# Reading a minibinder's interface with the CXXC motif containing zinc binding protein

A tyrosine sits on a strand of the CXXC motif containing zinc binding protein, offering its aromatic ring amid aspartates and glutamates. This animal protein is our target, and facing it is a three-helix minibinder of 63 residues. All structures and outcomes here are computed, not measured.

Target sequence: MGKTGLQLRATLENITNLRPVGEDFRWYLKMKCGNCGEISEKWQYLRLMDSAPLKGGRGSATMVQKCKLCSRENSIDILRDTIKPYNAEDSEKFKTIVEFECRGLEPVDFQPQAGFAAEGAESGTPFSEINLLEKDWNDYDEKIKESVGIYEVTHKFLKC

Starting binder: QPGMNLAQLARHGRRQFRQMRGDSREARMAFLAQHAQALRQYVAENPGREEQDRRELAEYRRQ

In silico complex, binder last:
């Protein structure tokens, strides 16, 4: 199998350094079995802190899952060193914000939820616990007396 | 609007923007510009409320 990148696109208003925070940040995905094409009915999530052993003593992965339909043991791993912020200069462009090493689990959908942080682009005003479930978020930056926001959040997957 | 604090205006604007998901990008961006202007106008019309506004925004962000 191989690497799959998750790309994010958003319109930023006075915001930079949009990023997931913490080893407990939840990457909500729907995933497809690479053997039979079965797609999970429910959202599942991956966290950097999660680990499960691989069959045959070959180390571990973030998630190991037996396909309900074909019984193949699949796995997927978050590549920690590929997690990147979405910055002001990225606004309205797709940028890879994380990569996964996929061994039979292929992500096909993503739902951003809570756990993001960001800063005012010029002010540095911190914003935490940003929830992007509704594909937008806005607030007021009292340091510069201007609104800030993240809008039209979309994503796509790209095989690397 | 008379009777709203800064945090309530920000929350109101967010709700209105969500209701515009079916609108054109141009209409949605125009709304955001109008909302930003309304917040600036509130601050200009309410000098001396900066500390209270900061507290109320912090309370809003916790939920």
């Amino acid at each position: 199998m191989g690497k799959t990148g998750l790309q994010l696109r958003a319109t930023l208003e006075n915001i930079t350094n949009l990023r997931p925070v913490g080893e407990d940040f939840r990457w909500y995905l729907k995933m497809k079995c690479g053997n039979c094409g079965e797609i999970s009915e429910k959202w599942q999530y991956l966290r950097l802190m999660d680990s499960a052993p691989l069959k045959g003593g070959r180390g571990s992965a973030t998630m190991v899952q037996k396909c309900k339909l074909c019984s193949r043991e699949n796995s997927i791993d978050i590549l920690r060193d590929t997690i990147k912020p979405y910055n002001a200069e990225d606004s309205e462009k797709f940028k890879t914000i994380v990569e996964f090493e996929c061994r039979g689990l292929e992500p096909v959908d993503f739902q951003p939820q809570a756990g993001f942080a960001a800063e005012g682009a010029e002010s540095g005003t911190p914003f935490s616990e940003i929830n992007l479930l509704e594909k937008d978020w806005n607030d007021y930056d009292e340091k510069i007396k201007e609104s800030v926001g993240i809008y039209e959040v979309t994503h796509k997957f790209l095989k690397c | 609007q008379p009777g709203m604090n800064l945090a309530q205006l920000a929350r109101h604007g967010r709700r209105q923007f969500r209701q515009m998901r079916g609108d054109s990008r141009e209409a949605r961006m125009a709304f955001l510009a109008q909302h930003a202007q309304a917040l600036r106008q509130y601050v200009a019309e309410n000098p001396g409320r900066e500390e209270q506004d900061r507290r109320e925004l912090a309370e809003y962000r916790r939920q």

The tyrosine is target Y140. Each variant is built on the current lead, the best design so far, beginning with the starting binder. Substitutions always refer to the binder.

## R18M, R21V and R54K

R18 on helix 1 forms a salt bridge with target D136, loop residue R21 pairs with target E134, and R54 on helix 3 grazes target E142. Judged against the current lead, these substitutions confer diminished predicted binding. No reliable pose emerges. Removing positive charges beside an acidic patch is a plausible cause, though no single substitution can be blamed.

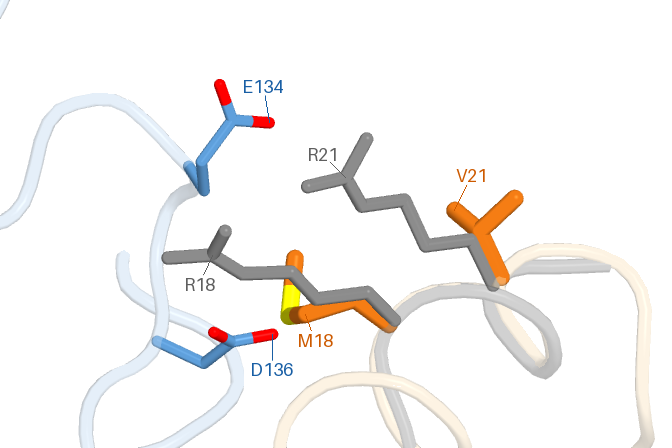
R18M and R21V laid onto the earlier pose near target E134 and D136, with old side chains gray, new ones orange and target residues blue. Only one of the repeated predictions is pictured each time, with dashes for its possible hydrogen bonds; a bond that most other predictions lack is treated as absent in the text.

## F17D and R18Y

F17 on helix 1 rests against target D136 and Y151, while R18 reaches target E134 and D136. The variant's predicted affinity trails that of the current lead. Its placement is uncertain, but trading a ring for a carboxylate while removing a cation probably suits this acidic surface poorly.

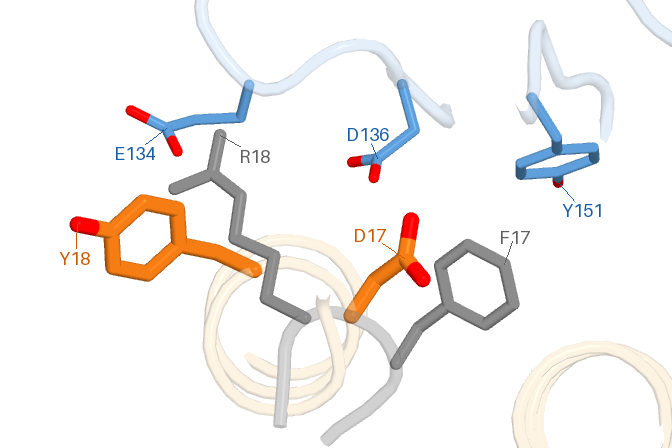
F17D and R18Y beside target E134, D136 and Y151.

## R28Y, L39I and R61Q

On helix 2, R28 pairs with target E152 and L39 touches target Y140. On helix 3, R61 forms salt bridges with target D139 and E142. This combination is predicted to weaken the interaction. Reduced positive charge may contribute, but without a dependable pose the cause stays open.

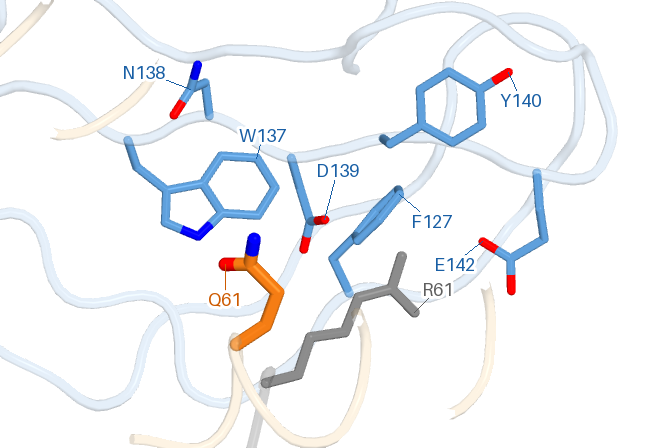
R61Q laid onto the earlier pose near target F127, D139, Y140 and E142.

## L32I, L39I and L57N

L32 on helix 2 lies against target Y151, while L39 and helix 3's L57 meet target Y140. Carrying these substitutions, the binder is impaired in modelled binding and cannot be placed with confidence. Polar asparagine may be a poor partner for the ring, although the isoleucines also change packing shape.

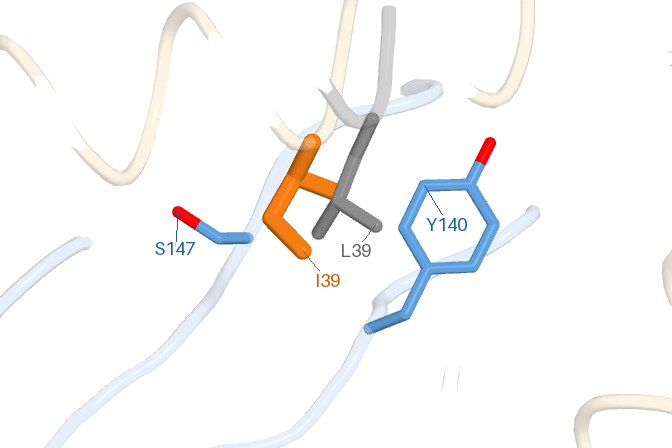
L39I beside target Y140 and S147.

## A10L and R61N

A10 on helix 1 has no lasting target contact. R61, besides its salt bridges, touches target F127 and hydrogen-bonds to the backbone of target Y140. Relative to the current lead, this pair makes a far better predicted binder, and both substitutions carry forward.

The pose shifts. L10 packs against target N138 and D139 and makes a backbone hydrogen bond to N138, while N61 hydrogen-bonds to D139. Binder R14 gains a salt bridge with target D136, although R21 loses its bonds to target E134 and L39 leaves target Y140. Leucine probably fills space that alanine leaves empty, but neither substitution is tested alone.

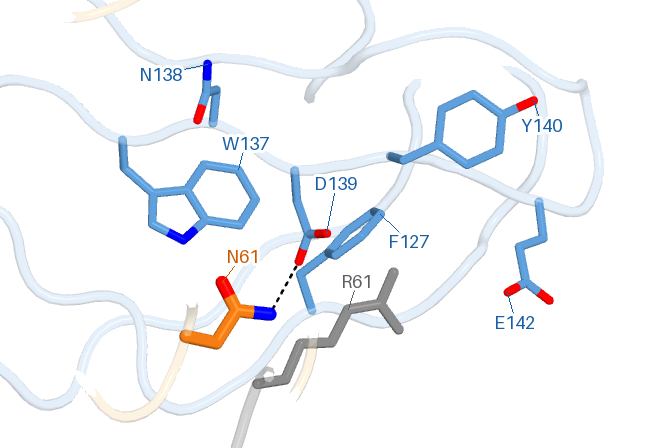
R61N near target F127, D139, Y140 and E142.

## L39V, Q41R and N61R

L39 now only brushes target S147, Q41 on helix 2 has no steady partner, and N61 bonds to target D139. These substitutions probably enhance recognition in the model, and the variant becomes the current lead.

V39 nestles against target Y140 and S147, and R61 recovers its salt bridge with target D139. Binder E50 pairs with target K145, and L57 gains packing against target Y140. R41 still has no stable contact. Closer packing and charge pairing may share the credit.

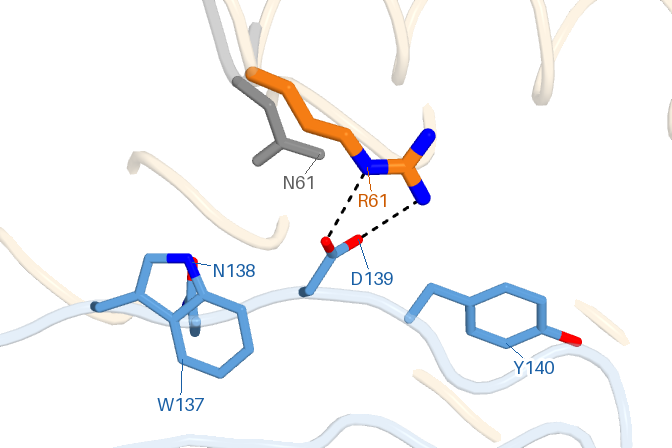
N61R near target N138, D139 and Y140.

## R25Y and R40T

These helix 2 arginines form salt bridges, R25 with target E92 and R40 with target E146. Judged against the current lead, the pair confers essentially no change in predicted binding and is not kept. Y25 hydrogen-bonds to and packs against target E92, while T40 scarcely reaches the target. Both salt bridges appear dispensable here.

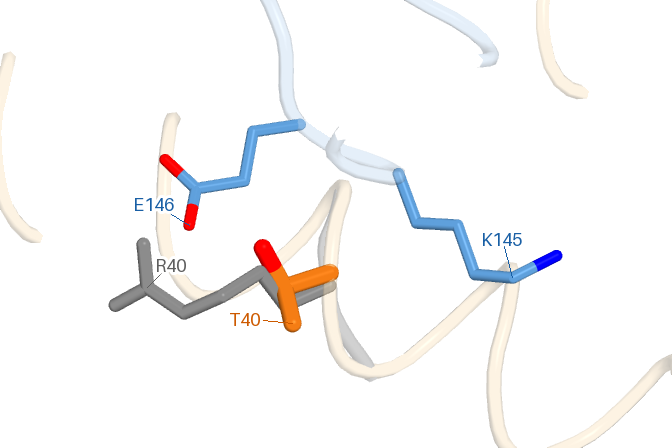
R40T beside target K145 and E146.

## L6P and Y60L

L6 on helix 1 touches target Y140, and Y60 on helix 3 hydrogen-bonds to target N138. The variant's computed affinity falls below the current lead's. P6 still meets the ring, but L60 loses contact, and binder R14 moves its bonding from target D136 to N138. The missing hydroxyl or proline's disturbance of the helix could be responsible.

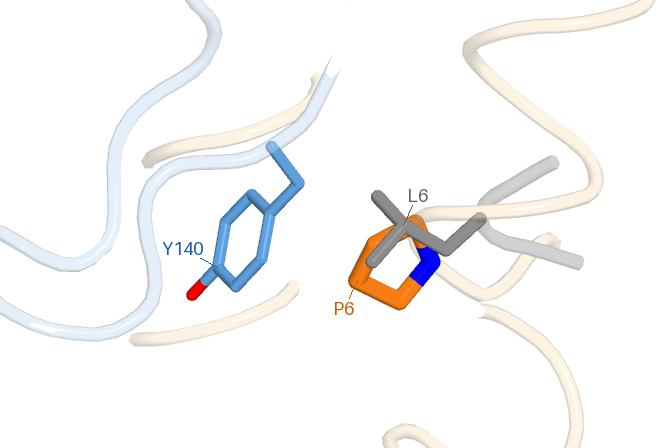
L6P beside target Y140.

## R40Y and L57F

R40 pairs with target E146, and L57 leans on target Y140. Together, these substitutions are expected to weaken the interaction greatly. Y40 lies against target K145, F57 meets target D139 and Y140, and binder R28 loses its packing with target E152. The larger rings may fit awkwardly, but the contacts do not explain so large a drop.

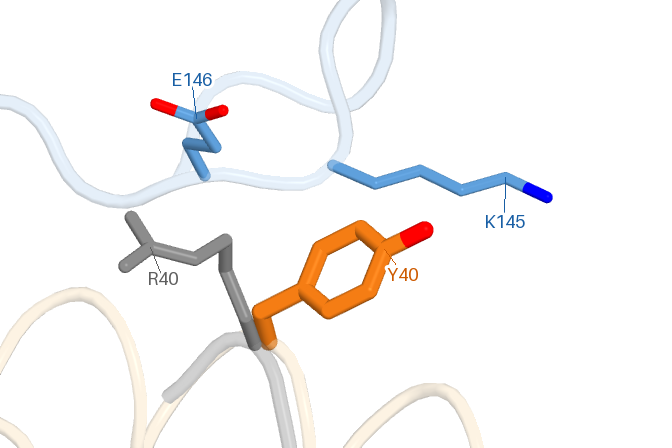
R40Y beside target K145 and E146.

## L10S, R18K and R61K

L10 covers target N138 and D139, while R18 and R61 pair with target D136 and D139, respectively. With these substitutions, the binder is severely impaired in predicted binding, and no trustworthy pose remains. Since lysine preserves charge, the likely losses are leucine's nonpolar bulk, arginine's reach and hydrogen-bonding geometry, or both.

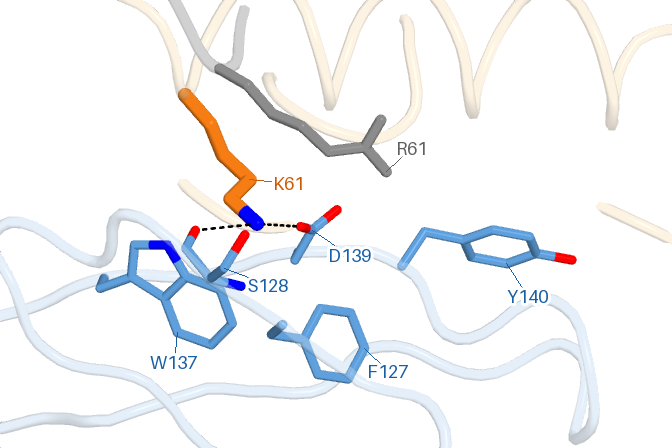
R61K near target F127, D139 and Y140.

## R18D, V39Q and R61Y

R18 and R61 hold those same target aspartates, and V39 sits against target Y140 and S147. Relative to the current lead, this set makes a far poorer binder in the prediction. Its contacts cannot be assigned reliably. D18 may repel target D136, while glutamine brings a polar group to a packing position.

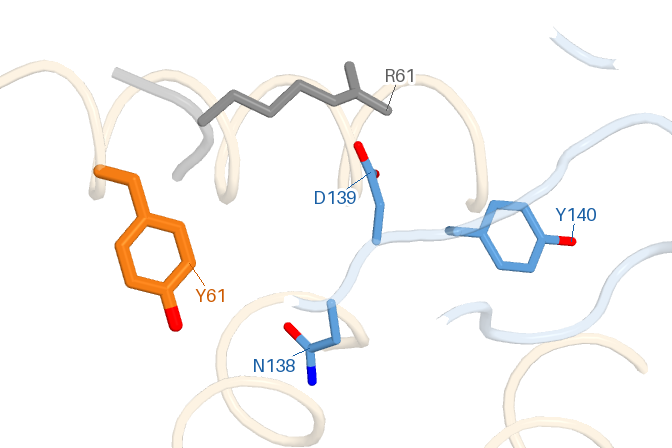
R61Y laid onto the earlier pose near target N138, D139 and Y140.

## R40E and V43W

R40 engages target E146, and V43, a turn along helix 2, touches target Y140 and K145. Per the model, the pair probably impairs recognition, and by a wide margin. The binder shifts, with E40 against target K145 and W43 against target Y140 and E142. Binder L6 loses target Y140, and L10 loses target N138. Tryptophan's bulk may displace helix 1, and the charge reversal may add repulsion.

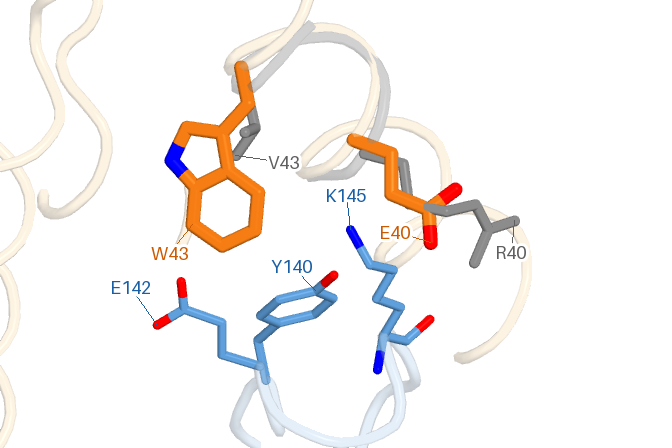
R40E and V43W near target Y140, E142 and K145, with the old binder laid onto the new pose.

## F17Y, R25F and A36R

F17 lies against target Y151 and E152, R25 pairs with target E92, and A36 on helix 2 skims target E13 and S147. These substitutions confer about the same predicted binding as the current lead, which stays.

Y17 adds a hydrogen bond to target E152, F25 rests on target E92, and R36 forms salt bridges with target E13 and E146. Losses, including binder E50's pairing with target K145, may offset these gains.

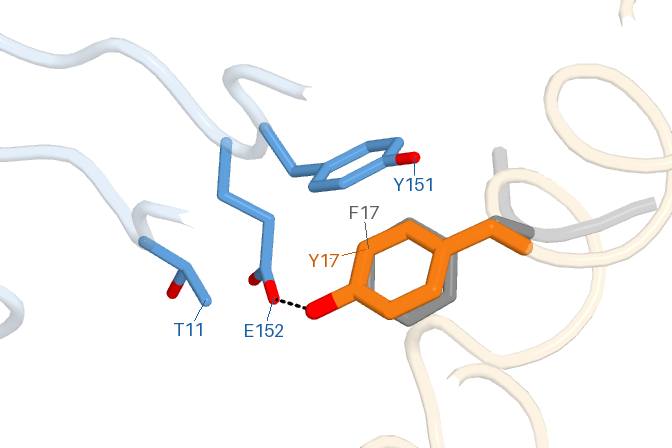
F17Y near target T11, Y151 and E152.

## R18M, R40N and E50D

R18, R40 and helix 3's E50 form salt bridges with target D136, E146 and K145, respectively. The variant's expected affinity trails that of the current lead. M18 and N40 make only glancing contact, and the shorter D50 no longer holds the target. Because R40T is tolerated alongside R25Y, positions 18 and 50 are the likelier causes.

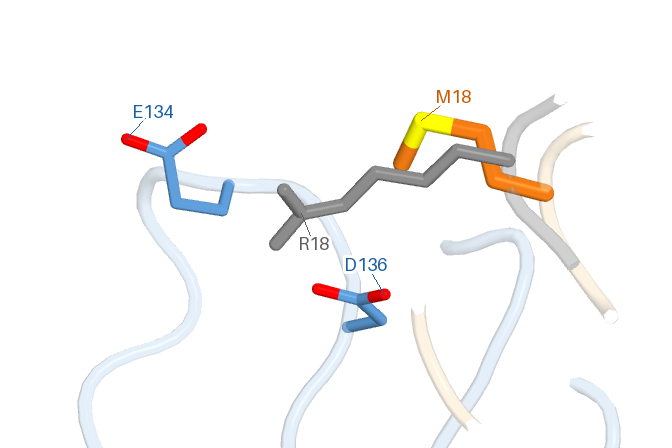
R18M beside target E134 and D136.

## R14M, F17Y and M29Q

R14 on helix 1 pairs with target D136 and lies along W137 and N138. F17 meets target Y151 and E152, and M29 on helix 2 touches target T11. The combination leaves the modelled interaction about as strong and is not adopted.

M14 packs against target D136, N138 and Y151, Y17 hydrogen-bonds to target E152, and Q29 grazes target E92. Binder R21 regains its bonds to target E134, perhaps compensating for the lost charge.

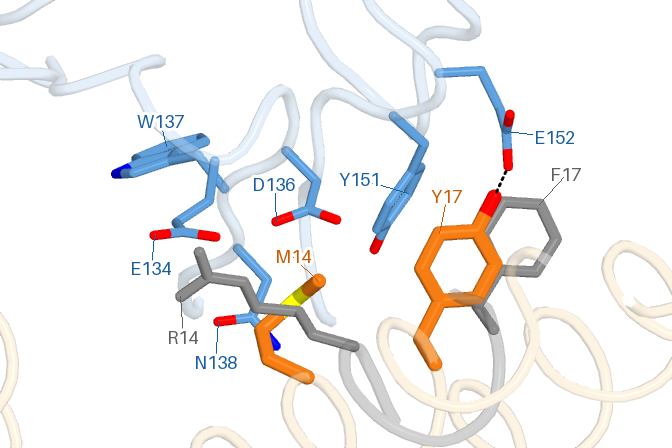
R14M and F17Y near target D136, N138, Y151 and E152.

## R14L and V39I

R14 spans target D136 to N138, and V39 contacts target Y140 and S147. Carrying this pair, the binder is essentially unchanged in predicted binding, so the current lead stands. L14 covers the same stretch and reaches target Y151, while I39 keeps valine's partners. As with methionine, packing at position 14 seems able to stand in for charge.

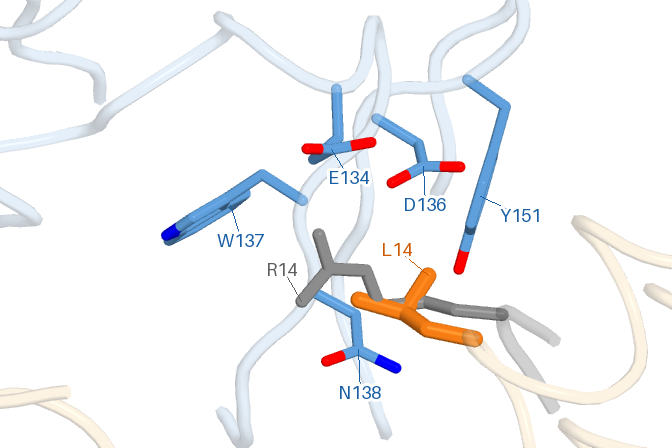
R14L near target D136, W137, N138 and Y151.

## What this target wants from a binder

The best design overall carries A10L, L39V and Q41R, with position 61 returned to arginine. It is predicted to bind far better than the start, with a confidently modelled interface.

Final binder: QPGMNLAQLLRHGRRQFRQMRGDSREARMAFLAQHAQAVRRYVAENPGREEQDRRELAEYRRQ

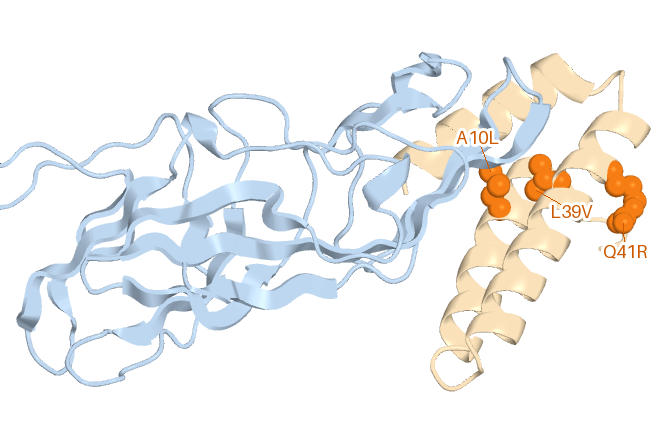
The final complex, with the target pale blue, the binder pale orange and side chains that differ from the start as orange spheres.

The predictions favor leucine at binder position 10, against target N138 and D139, and moderately sized aliphatic side chains at 6, 39, 43 and 57 around target Y140. Binder F17 and L32 cover target Y151. Around this packing, they favor binder R18 facing target D136, R61 facing target D139, E50 reaching target K145 and Y60 bonding to target N138.

There is latitude elsewhere on the binder: 14 accepts methionine or leucine, 17 tyrosine, 25 an aromatic ring, 39 isoleucine and 40 threonine. The predictions disfavor replacing R18, adding acids at 17, 18 or 40, placing large rings at 43 or 57, and putting polar side chains at 10, 39 or 57. Every variant combines substitutions, so each preference for a single position remains an inference.